Replacements in an antibody Fv against a KOW domain-containing protein

The target is a KOW domain-containing protein from Noviherbaspirillum.

Target sequence: MSKIRVGDTVAFRRDVAGKCASGEVAKYRGVVTGIAGEWLFIEETGGKTKVMPIVQMTRVGPNGALLELV

Starting Fv, numbered sequentially along each chain: VH: EVQLVQSGAEVKKPGSSVKVSCKASGGTFSKYGYSWVRQAPGQGLEWMGGIILIIDMINYAQKFQGRVTITADESTSTAYMELSSLRSEDTAVYYCARGFSPGDTIGIWGQGTLVTVSS VL: NFMLTQPHSVSESPGKTVTISCTRSSGNIGSYYVYWYQQRPGSAPTTVIYRNNKRPSGVPDRFSGSIDSSSNSASLTISGLKTEDEADYYCQSQEDYKFILVFGGGTKLTVL

The two are predicted to dock like this:
């Protein structure tokens, strides 16, 4: 499975989203615009950038499925 | 409009230290990351290190590890680079740069600071 | 660690097109953004391409950037060459997941 790269669409991993009461975590999507150490810089619709731990995120495939390891 | 204004040229003796400042104007200082890049006479660009304020990350090129210290003062919107144990081969123009977005550290360039190391 | 290899020099006539290559020695060129900088003699660098293929405000659209995954390289293309394009050009990228930036060796563009 490929590493997360700049330009990838990412979401929270299923196990991370399952620990949150809010359904919005499971729906979160953004595009990676930077990677530094353990951090992703994620650009959202509307142009805002959020910083998220890499270990919490996974790639979203072209069909919208999460591309988790396994 | 964001501008990066660096401190003036310096002449230093071998074994001393230099601290170059880079004041950011016209923008939000702490949202961005900053890099320090040097260029010896007739040579190419060389990344020395950088700071990404929003994640509190500082890193240095291996060549400069142990001699370079990069800091920032948010209250004055100023980044600093200090190079110690200066040698003649450290004679160079030192540039600061800021990213265009929070995810990068080089986009807008300062004017450069000439540091001359001579006996 | 990786290197970015550029030709030492390129030359071309006014009005023509030149391409400057930037080959990454290890890791995947597409995993991190490539930036391109122009430096005229006696001046600070300026950014001409960011995030592989985007132009900052004020950079003419005759400057373009591209990525070729098969050769693990990036390219800066300058069409409609003008004498003011004569400068040194540097590419830059990042080590895998590390906040460590690497410049190419630079390319001197001569417009004859």
């Amino acid at each position: 499975m490929s590493k997360i790269r700049v330009g990838d669409t990412v979401a929270f991993r299923r196990d991370v989203a399952g620990k949150c009461a809010s359904g919005e975590v499971a729906k979160y999507r953004g595009v990676v615009t930077g990677i530094a150490g353990e951090w992703l810089f994620i650009e959202e619709t509307g142009g805002k950038t959020k910083v998220m731990p890499i270990v919490q995120m996974t790639r979203v495939g072209p069909n919208g499925a999460l591309l988790e390891l396994v | 409009e964001v501008q990066l204004v660096q401190s003036g040229a310096e002449v230093k003796k071998p074994g001393s230290s230099v601290k170059v400042s880079c004041k950011a104007s016209g923008g939000t200082f702490s949202k961005y990351g900053y890099s320090w890049v040097r260029q010896a006479p007739g040579q190419g660009l060389e990344w020395m290190g950088g700071i990404i304020l929003i994640i509190d990350m500082i890193n240095y090129a291996q060549k400069f590890q142990g001699r370079v210290t990069i800091t920032a003062d948010e209250s004055t919107s100023t980044a600093y680079m200090e190079l110690s144990s200066l040698r003649s081969e450290d004679t160079a123009v030192y540039y600061c740069a800021r990213g265009f977005s929070p995810g990068d550290t080089i986009g807008i360039w300062g004017q450069g600071t000439l540091v001359t190391v001579s006996s | 660690n990786f290197m970015l290899t550029q030709p030492h020099s390129v030359s071309e006539s006014p009005g023509k097109t030149v391409t400057i290559s930037c080959t990454r020695s290890s890791g995947n060129i597409g995993s991190y953004y490539v930036y391109w900088y122009q430096q005229r003699p006696g001046s600070a660098p300026t950014t001409v391409i960011y995030r592989n293929n985007k132009r900052p405000s004020g950079v003419p659209d005759r400057f373009s950037g591209s990525i070729d995954s098969s050769s693990n390289s990036a390219s800066l293309t300058i069409s409609g060459l003008k004498t003011e394009d004569e400068a040194d050009y540097y590419c830059q990228s990042q080590e895998d997941y590390k906040f460590i930036l690497v410049f190419g060796g630079g390319t001197k563009l001569t417009v004859l």

All structures and changes in binding described here are computed predictions, and none has been confirmed by measurement.

1. Light-chain Tyr32→Gln is predicted to bind more tightly than the starting design. Tyrosine rests against target Ile35, whereas glutamine hydrogen-bonds to that residue's backbone, which suggests that a slim polar side chain suits this strand better than a ring. The gain comes despite the loss of two light-chain contacts, the Ser31 backbone hydrogen bond with target Val6 and the Asp96 salt bridge with target Lys3. This variant becomes the running best.

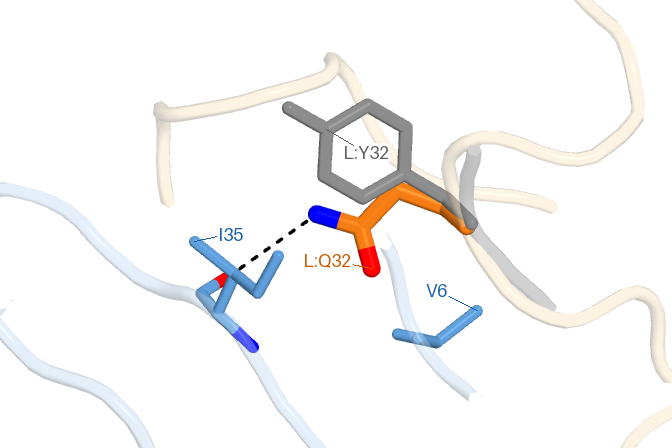
Light-chain Tyr32→Gln, with the old side chain in gray, the new one in orange, and target Val6 and Ile35 in blue. Only one of the repeated predictions is pictured each time, with dashes for its possible hydrogen bonds; a bond that most other predictions lack is treated as absent in the text.

2. Light-chain Arg51→Lys is predicted to weaken binding relative to the running best. Arginine lies against target Thr33 and forms a salt bridge with target Glu43, while lysine only grazes Thr33 and makes no bridge. Both are positively charged, so arginine's longer reach and flat guanidinium group probably make the difference. Arg51 stays.

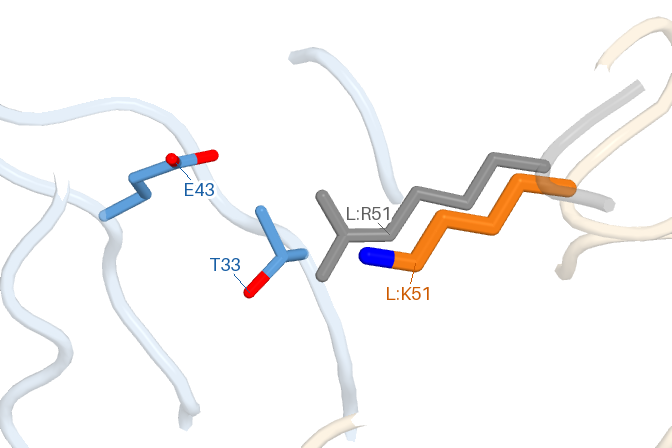
Light-chain Arg51→Lys, with target Thr33 and Glu43.

3. With light-chain Leu101→Trp, predicted binding is weaker. Neither residue makes lasting contact with the target, but light-chain Gln32 loses its hydrogen bond to target Ile35. The bulky indole may act indirectly, by displacing the neighboring loops. Leucine is kept.

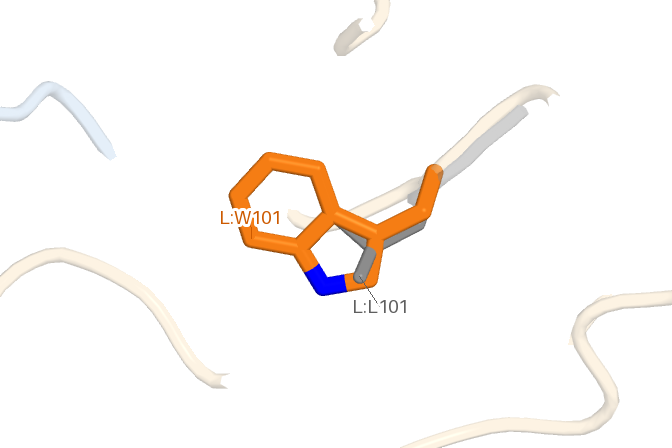
Light-chain Leu101→Trp, with no target residue near enough to be drawn.

4. The light-chain Ser31→Lys variant is predicted to bind much more weakly and is set aside. Serine makes only glancing contact with target Arg5, Val6 and Ile35. With lysine, the complex cannot be modelled reliably, so there are no new contacts to interpret. A long, positive side chain may be hard to accommodate beside target Arg5.

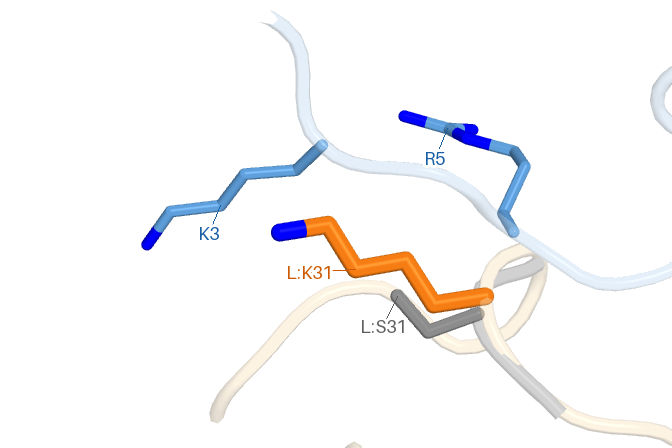
Light-chain Ser31→Lys, with target Lys3 and Arg5.

5. Predicted binding is weaker with light-chain Gln32→Val. The valine side chain cannot hydrogen-bond to the backbone of target Ile35 and only brushes target Val6. Light-chain Ser31 regains its backbone bond with Val6, but this apparently does not make up for a short, branched, nonpolar residue at position 32. Glutamine is retained.

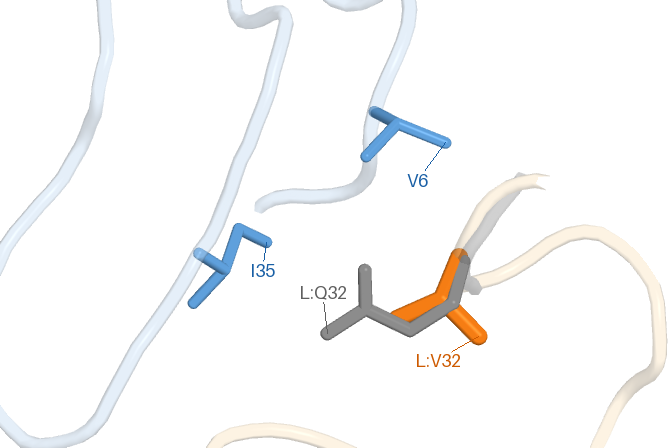
Light-chain Gln32→Val, with target Val6 and Ile35.

6. Light-chain Asn28→Asp is predicted to strengthen binding. Asparagine scarcely reaches target Arg5, whereas aspartate forms a salt bridge with it, and the backbone of light-chain Gly30 gains a hydrogen bond to the same arginine. The replacement adds a negative charge with almost no change in size, so charge pairing is the likely cause. It is carried forward with Gln32.

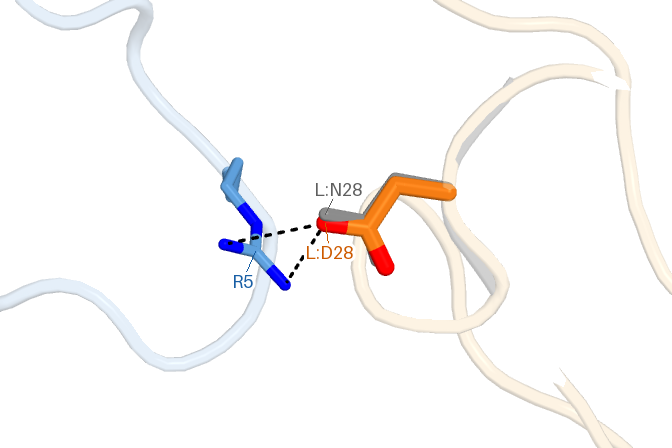
Light-chain Asn28→Asp, with target Arg5.

7. Light-chain Gly30→Asp leaves predicted binding about the same. The backbone hydrogen bond from position 30 to target Arg5 gives way to faint contact with target Arg5 and Val6, while light-chain Asp28 settles more closely against Arg5. These changes may offset each other, and the second carboxylate forms no salt bridge of its own. The running best keeps glycine.

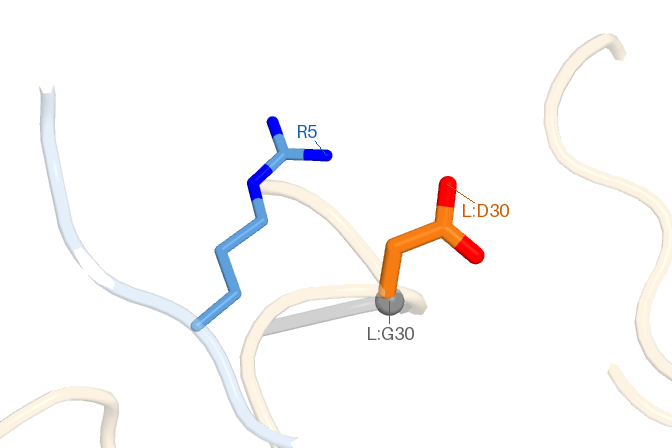
Light-chain Gly30→Asp, with target Arg5.

8. The heavy-chain Ile55→Val variant is predicted to bind about as tightly as the running best. Isoleucine sits on a hydrophobic patch formed by target Trp39, Phe41 and Val51. Valine, one carbon smaller, gives up Phe41 but keeps the other two, which appears to be sufficient. The replacement is not carried forward.

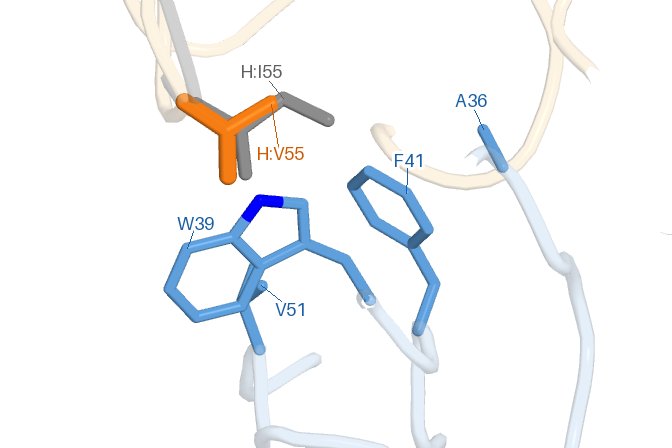
Heavy-chain Ile55→Val, with target Ala36, Trp39, Phe41 and Val51.

9. Heavy-chain Ile55→Tyr is predicted to weaken binding greatly. No dependable bound arrangement emerges to compare with isoleucine's packing on target Trp39, Phe41 and Val51. Since valine is tolerated, a plausible reading is that the patch accepts compact aliphatic groups but lacks room for a large ring with a polar tip. Ile55 stays.

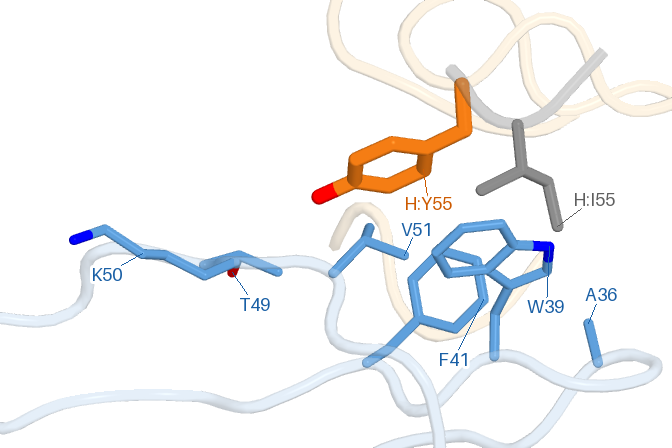
Heavy-chain Ile55→Tyr, with target residues including Trp39, Phe41 and Val51.

10. With light-chain Lys98→Phe, predicted binding is much weaker. Lysine has only marginal contact with target Ile35 and Gly37, and phenylalanine has none that persists, so the contacts do not explain a loss this large. An effect on the loop that presents light-chain Tyr97 is one possibility. Lysine is retained.

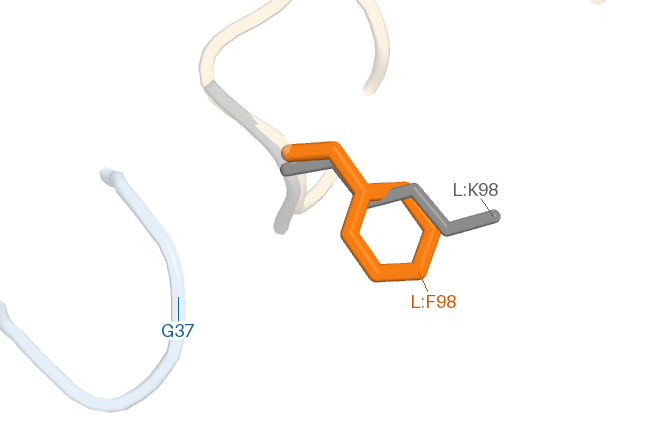
Light-chain Lys98→Phe, with target Gly37.

11. Predicted binding is essentially unchanged by light-chain Ser31→Gly. Serine's slight contacts with target Arg5 and Val6 are exchanged for a hydrogen bond between the backbones of glycine and Val6. Together with the lysine variant, this suggests that small size matters more here than the serine hydroxyl. The running best keeps serine.

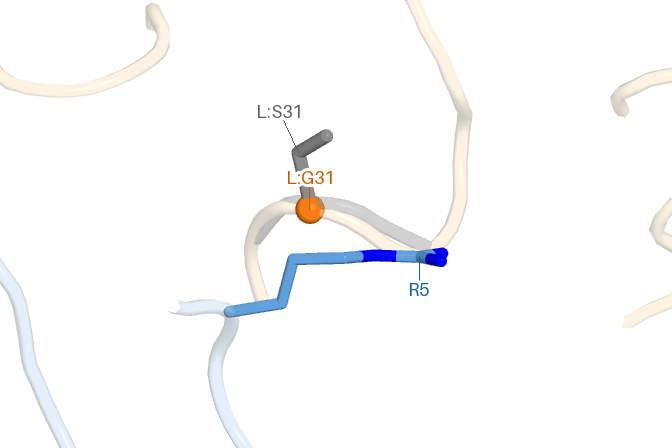
Light-chain Ser31→Gly, with target Arg5.

12. The light-chain Tyr33→Gly variant is predicted to bind more tightly. Tyrosine lies against target Val6 and Thr33 and hydrogen-bonds to the backbone of target Val32, while glycine merely skims Val6. The surrounding contacts also shift. Light-chain Ser31 now packs against target Arg5 and recovers its backbone bond with Val6, and light-chain Arg51 gains packing on Val6. Three other light-chain contacts disappear: the hydrogen bonds from Gly30 to target Arg5 and from Gln32 to target Ile35, and the salt bridge from Arg51 to target Glu43. Removing the ring may let the light chain seat itself better around Val6, outweighing these losses. Gly33 joins Asp28 and Gln32 in the running best.

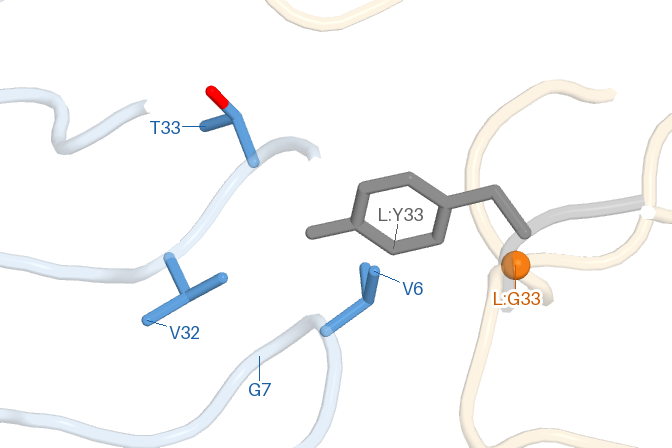
Light-chain Tyr33→Gly, with target Val6, Gly7, Val32 and Thr33.

13. Light-chain Arg51→Lys, now made with Asp28 and Gly33 in place, is predicted to weaken binding greatly. Lysine keeps the packing on target Thr33 but not on target Val6, and heavy-chain Ile52 loses its packing on target Phe41. Arginine has no salt bridge to target Glu43 in this running best, so its advantage again seems to involve reach and shape as well as any charge pairing. Arg51 stays.

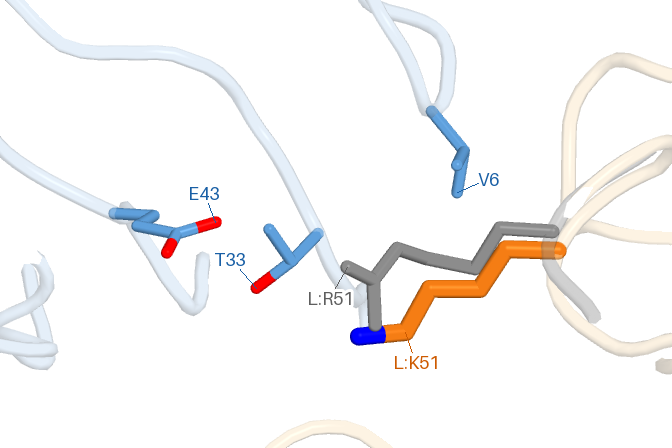
Light-chain Arg51→Lys, with target Val6, Thr33 and Glu43.

14. Light-chain Gln32→Tyr, which restores the starting residue, gives weaker predicted binding. Glutamine by now has only slight contact with target Val6 and Ile35. Tyrosine packs against Ile35, but light-chain Tyr97 loses both its own packing there and its hydrogen bond to the backbone of target Ile4, and light-chain Ser31 no longer packs against target Arg5. The ring may crowd its neighbors, which would explain why glutamine is preferred even without its hydrogen bond. Gln32 is kept.

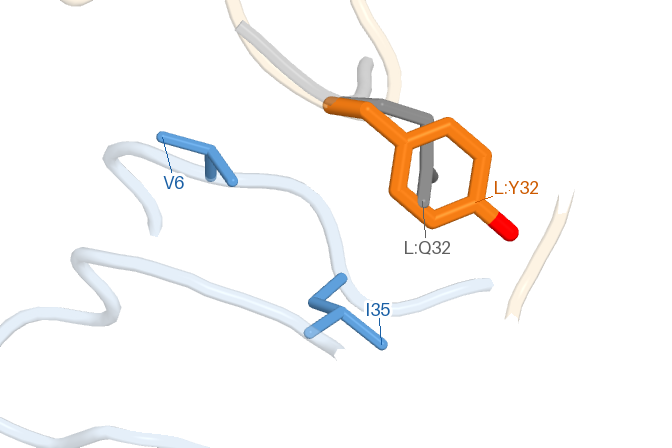
Light-chain Gln32→Tyr, with target Val6 and Ile35.

15. Heavy-chain Ile52→Leu makes no appreciable difference to predicted binding. Both isomers rest on target Phe41, although heavy-chain Pro102 loses its packing on that ring in the variant. The site appears to accept either aliphatic shape, and the running best keeps isoleucine.

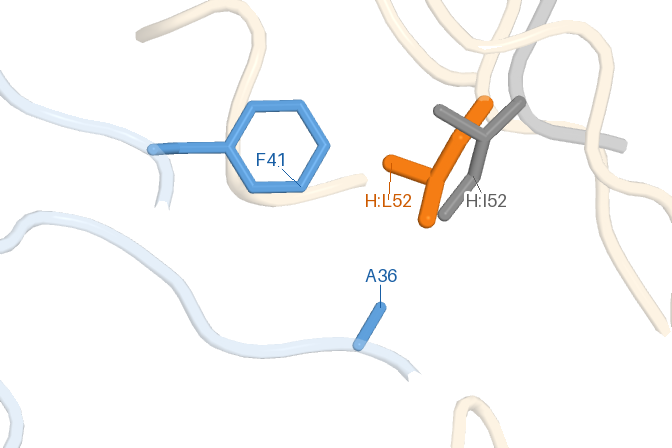
Heavy-chain Ile52→Leu, with target Ala36 and Phe41.

16. The light-chain Arg51→His variant is predicted to bind much more weakly. Histidine keeps the contact with target Thr33 and adds a hydrogen bond to its backbone, but loses the packing on target Val6. As with lysine, a shorter side chain seems unable to cover the surface that arginine spans. The replacement is not adopted.

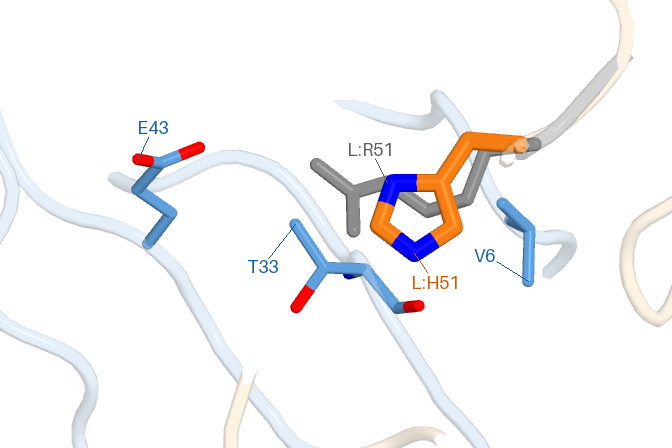
Light-chain Arg51→His, with target Val6, Thr33 and Glu43.

The best design overall carries light-chain Asn28→Asp + Tyr32→Gln + Tyr33→Gly and an unchanged heavy chain. It is predicted to bind much more tightly than the starting design, and its interface is modelled with moderate confidence.

Final Fv: VH: EVQLVQSGAEVKKPGSSVKVSCKASGGTFSKYGYSWVRQAPGQGLEWMGGIILIIDMINYAQKFQGRVTITADESTSTAYMELSSLRSEDTAVYYCARGFSPGDTIGIWGQGTLVTVSS VL: NFMLTQPHSVSESPGKTVTISCTRSSGDIGSQGVYWYQQRPGSAPTTVIYRNNKRPSGVPDRFSGSIDSSSNSASLTISGLKTEDEADYYCQSQEDYKFILVFGGGTKLTVL

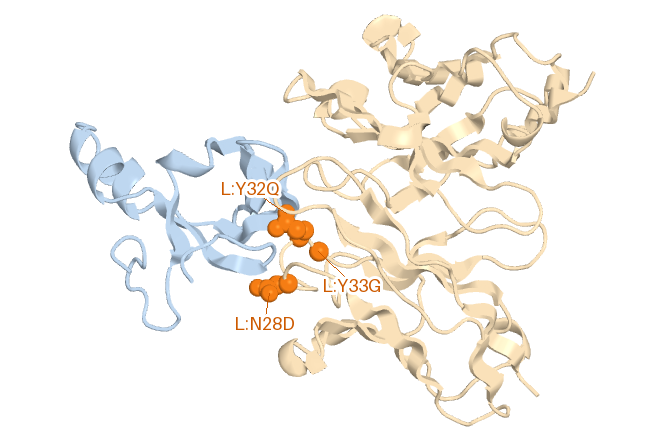
The whole final complex, with the target in pale blue, the binder in pale orange, and the side chains that differ from the start as orange spheres.

The predictions favor a binder that meets two kinds of surface on this target. One is the largely hydrophobic face around target Trp39, Phe41 and Val51, which is covered by heavy-chain Ile52, Ile54, Ile55 and Pro102, with heavy-chain Met57 on nearby target Ala36. Aliphatic side chains suit this face: leucine serves about as well as isoleucine at heavy-chain position 52, as does valine at 55.

The other comprises the target's Ile4 to Val6 loop and its Thr33 to Gly37 segment, where charge, close fit and backbone hydrogen bonds appear to matter. In the light chain, the predictions favor aspartate at 28 to pair with target Arg5, a small residue at 31, glutamine at 32, glycine at 33, and arginine at 51 to span target Val6 and Thr33. Light-chain Gln94 and Tyr97 hydrogen-bond to the target backbone, and Tyr97 also packs against target Ile35 and Ile54, although no variant tests either position.

The predictions disfavor tyrosine at heavy-chain position 55 and, in the light chain, lysine at 31, tyrosine or valine at 32, tyrosine at 33, and lysine or histidine at 51. They also argue against large aromatic replacements for light-chain Lys98 and Leu101, even though these residues have little or no direct contact with the target.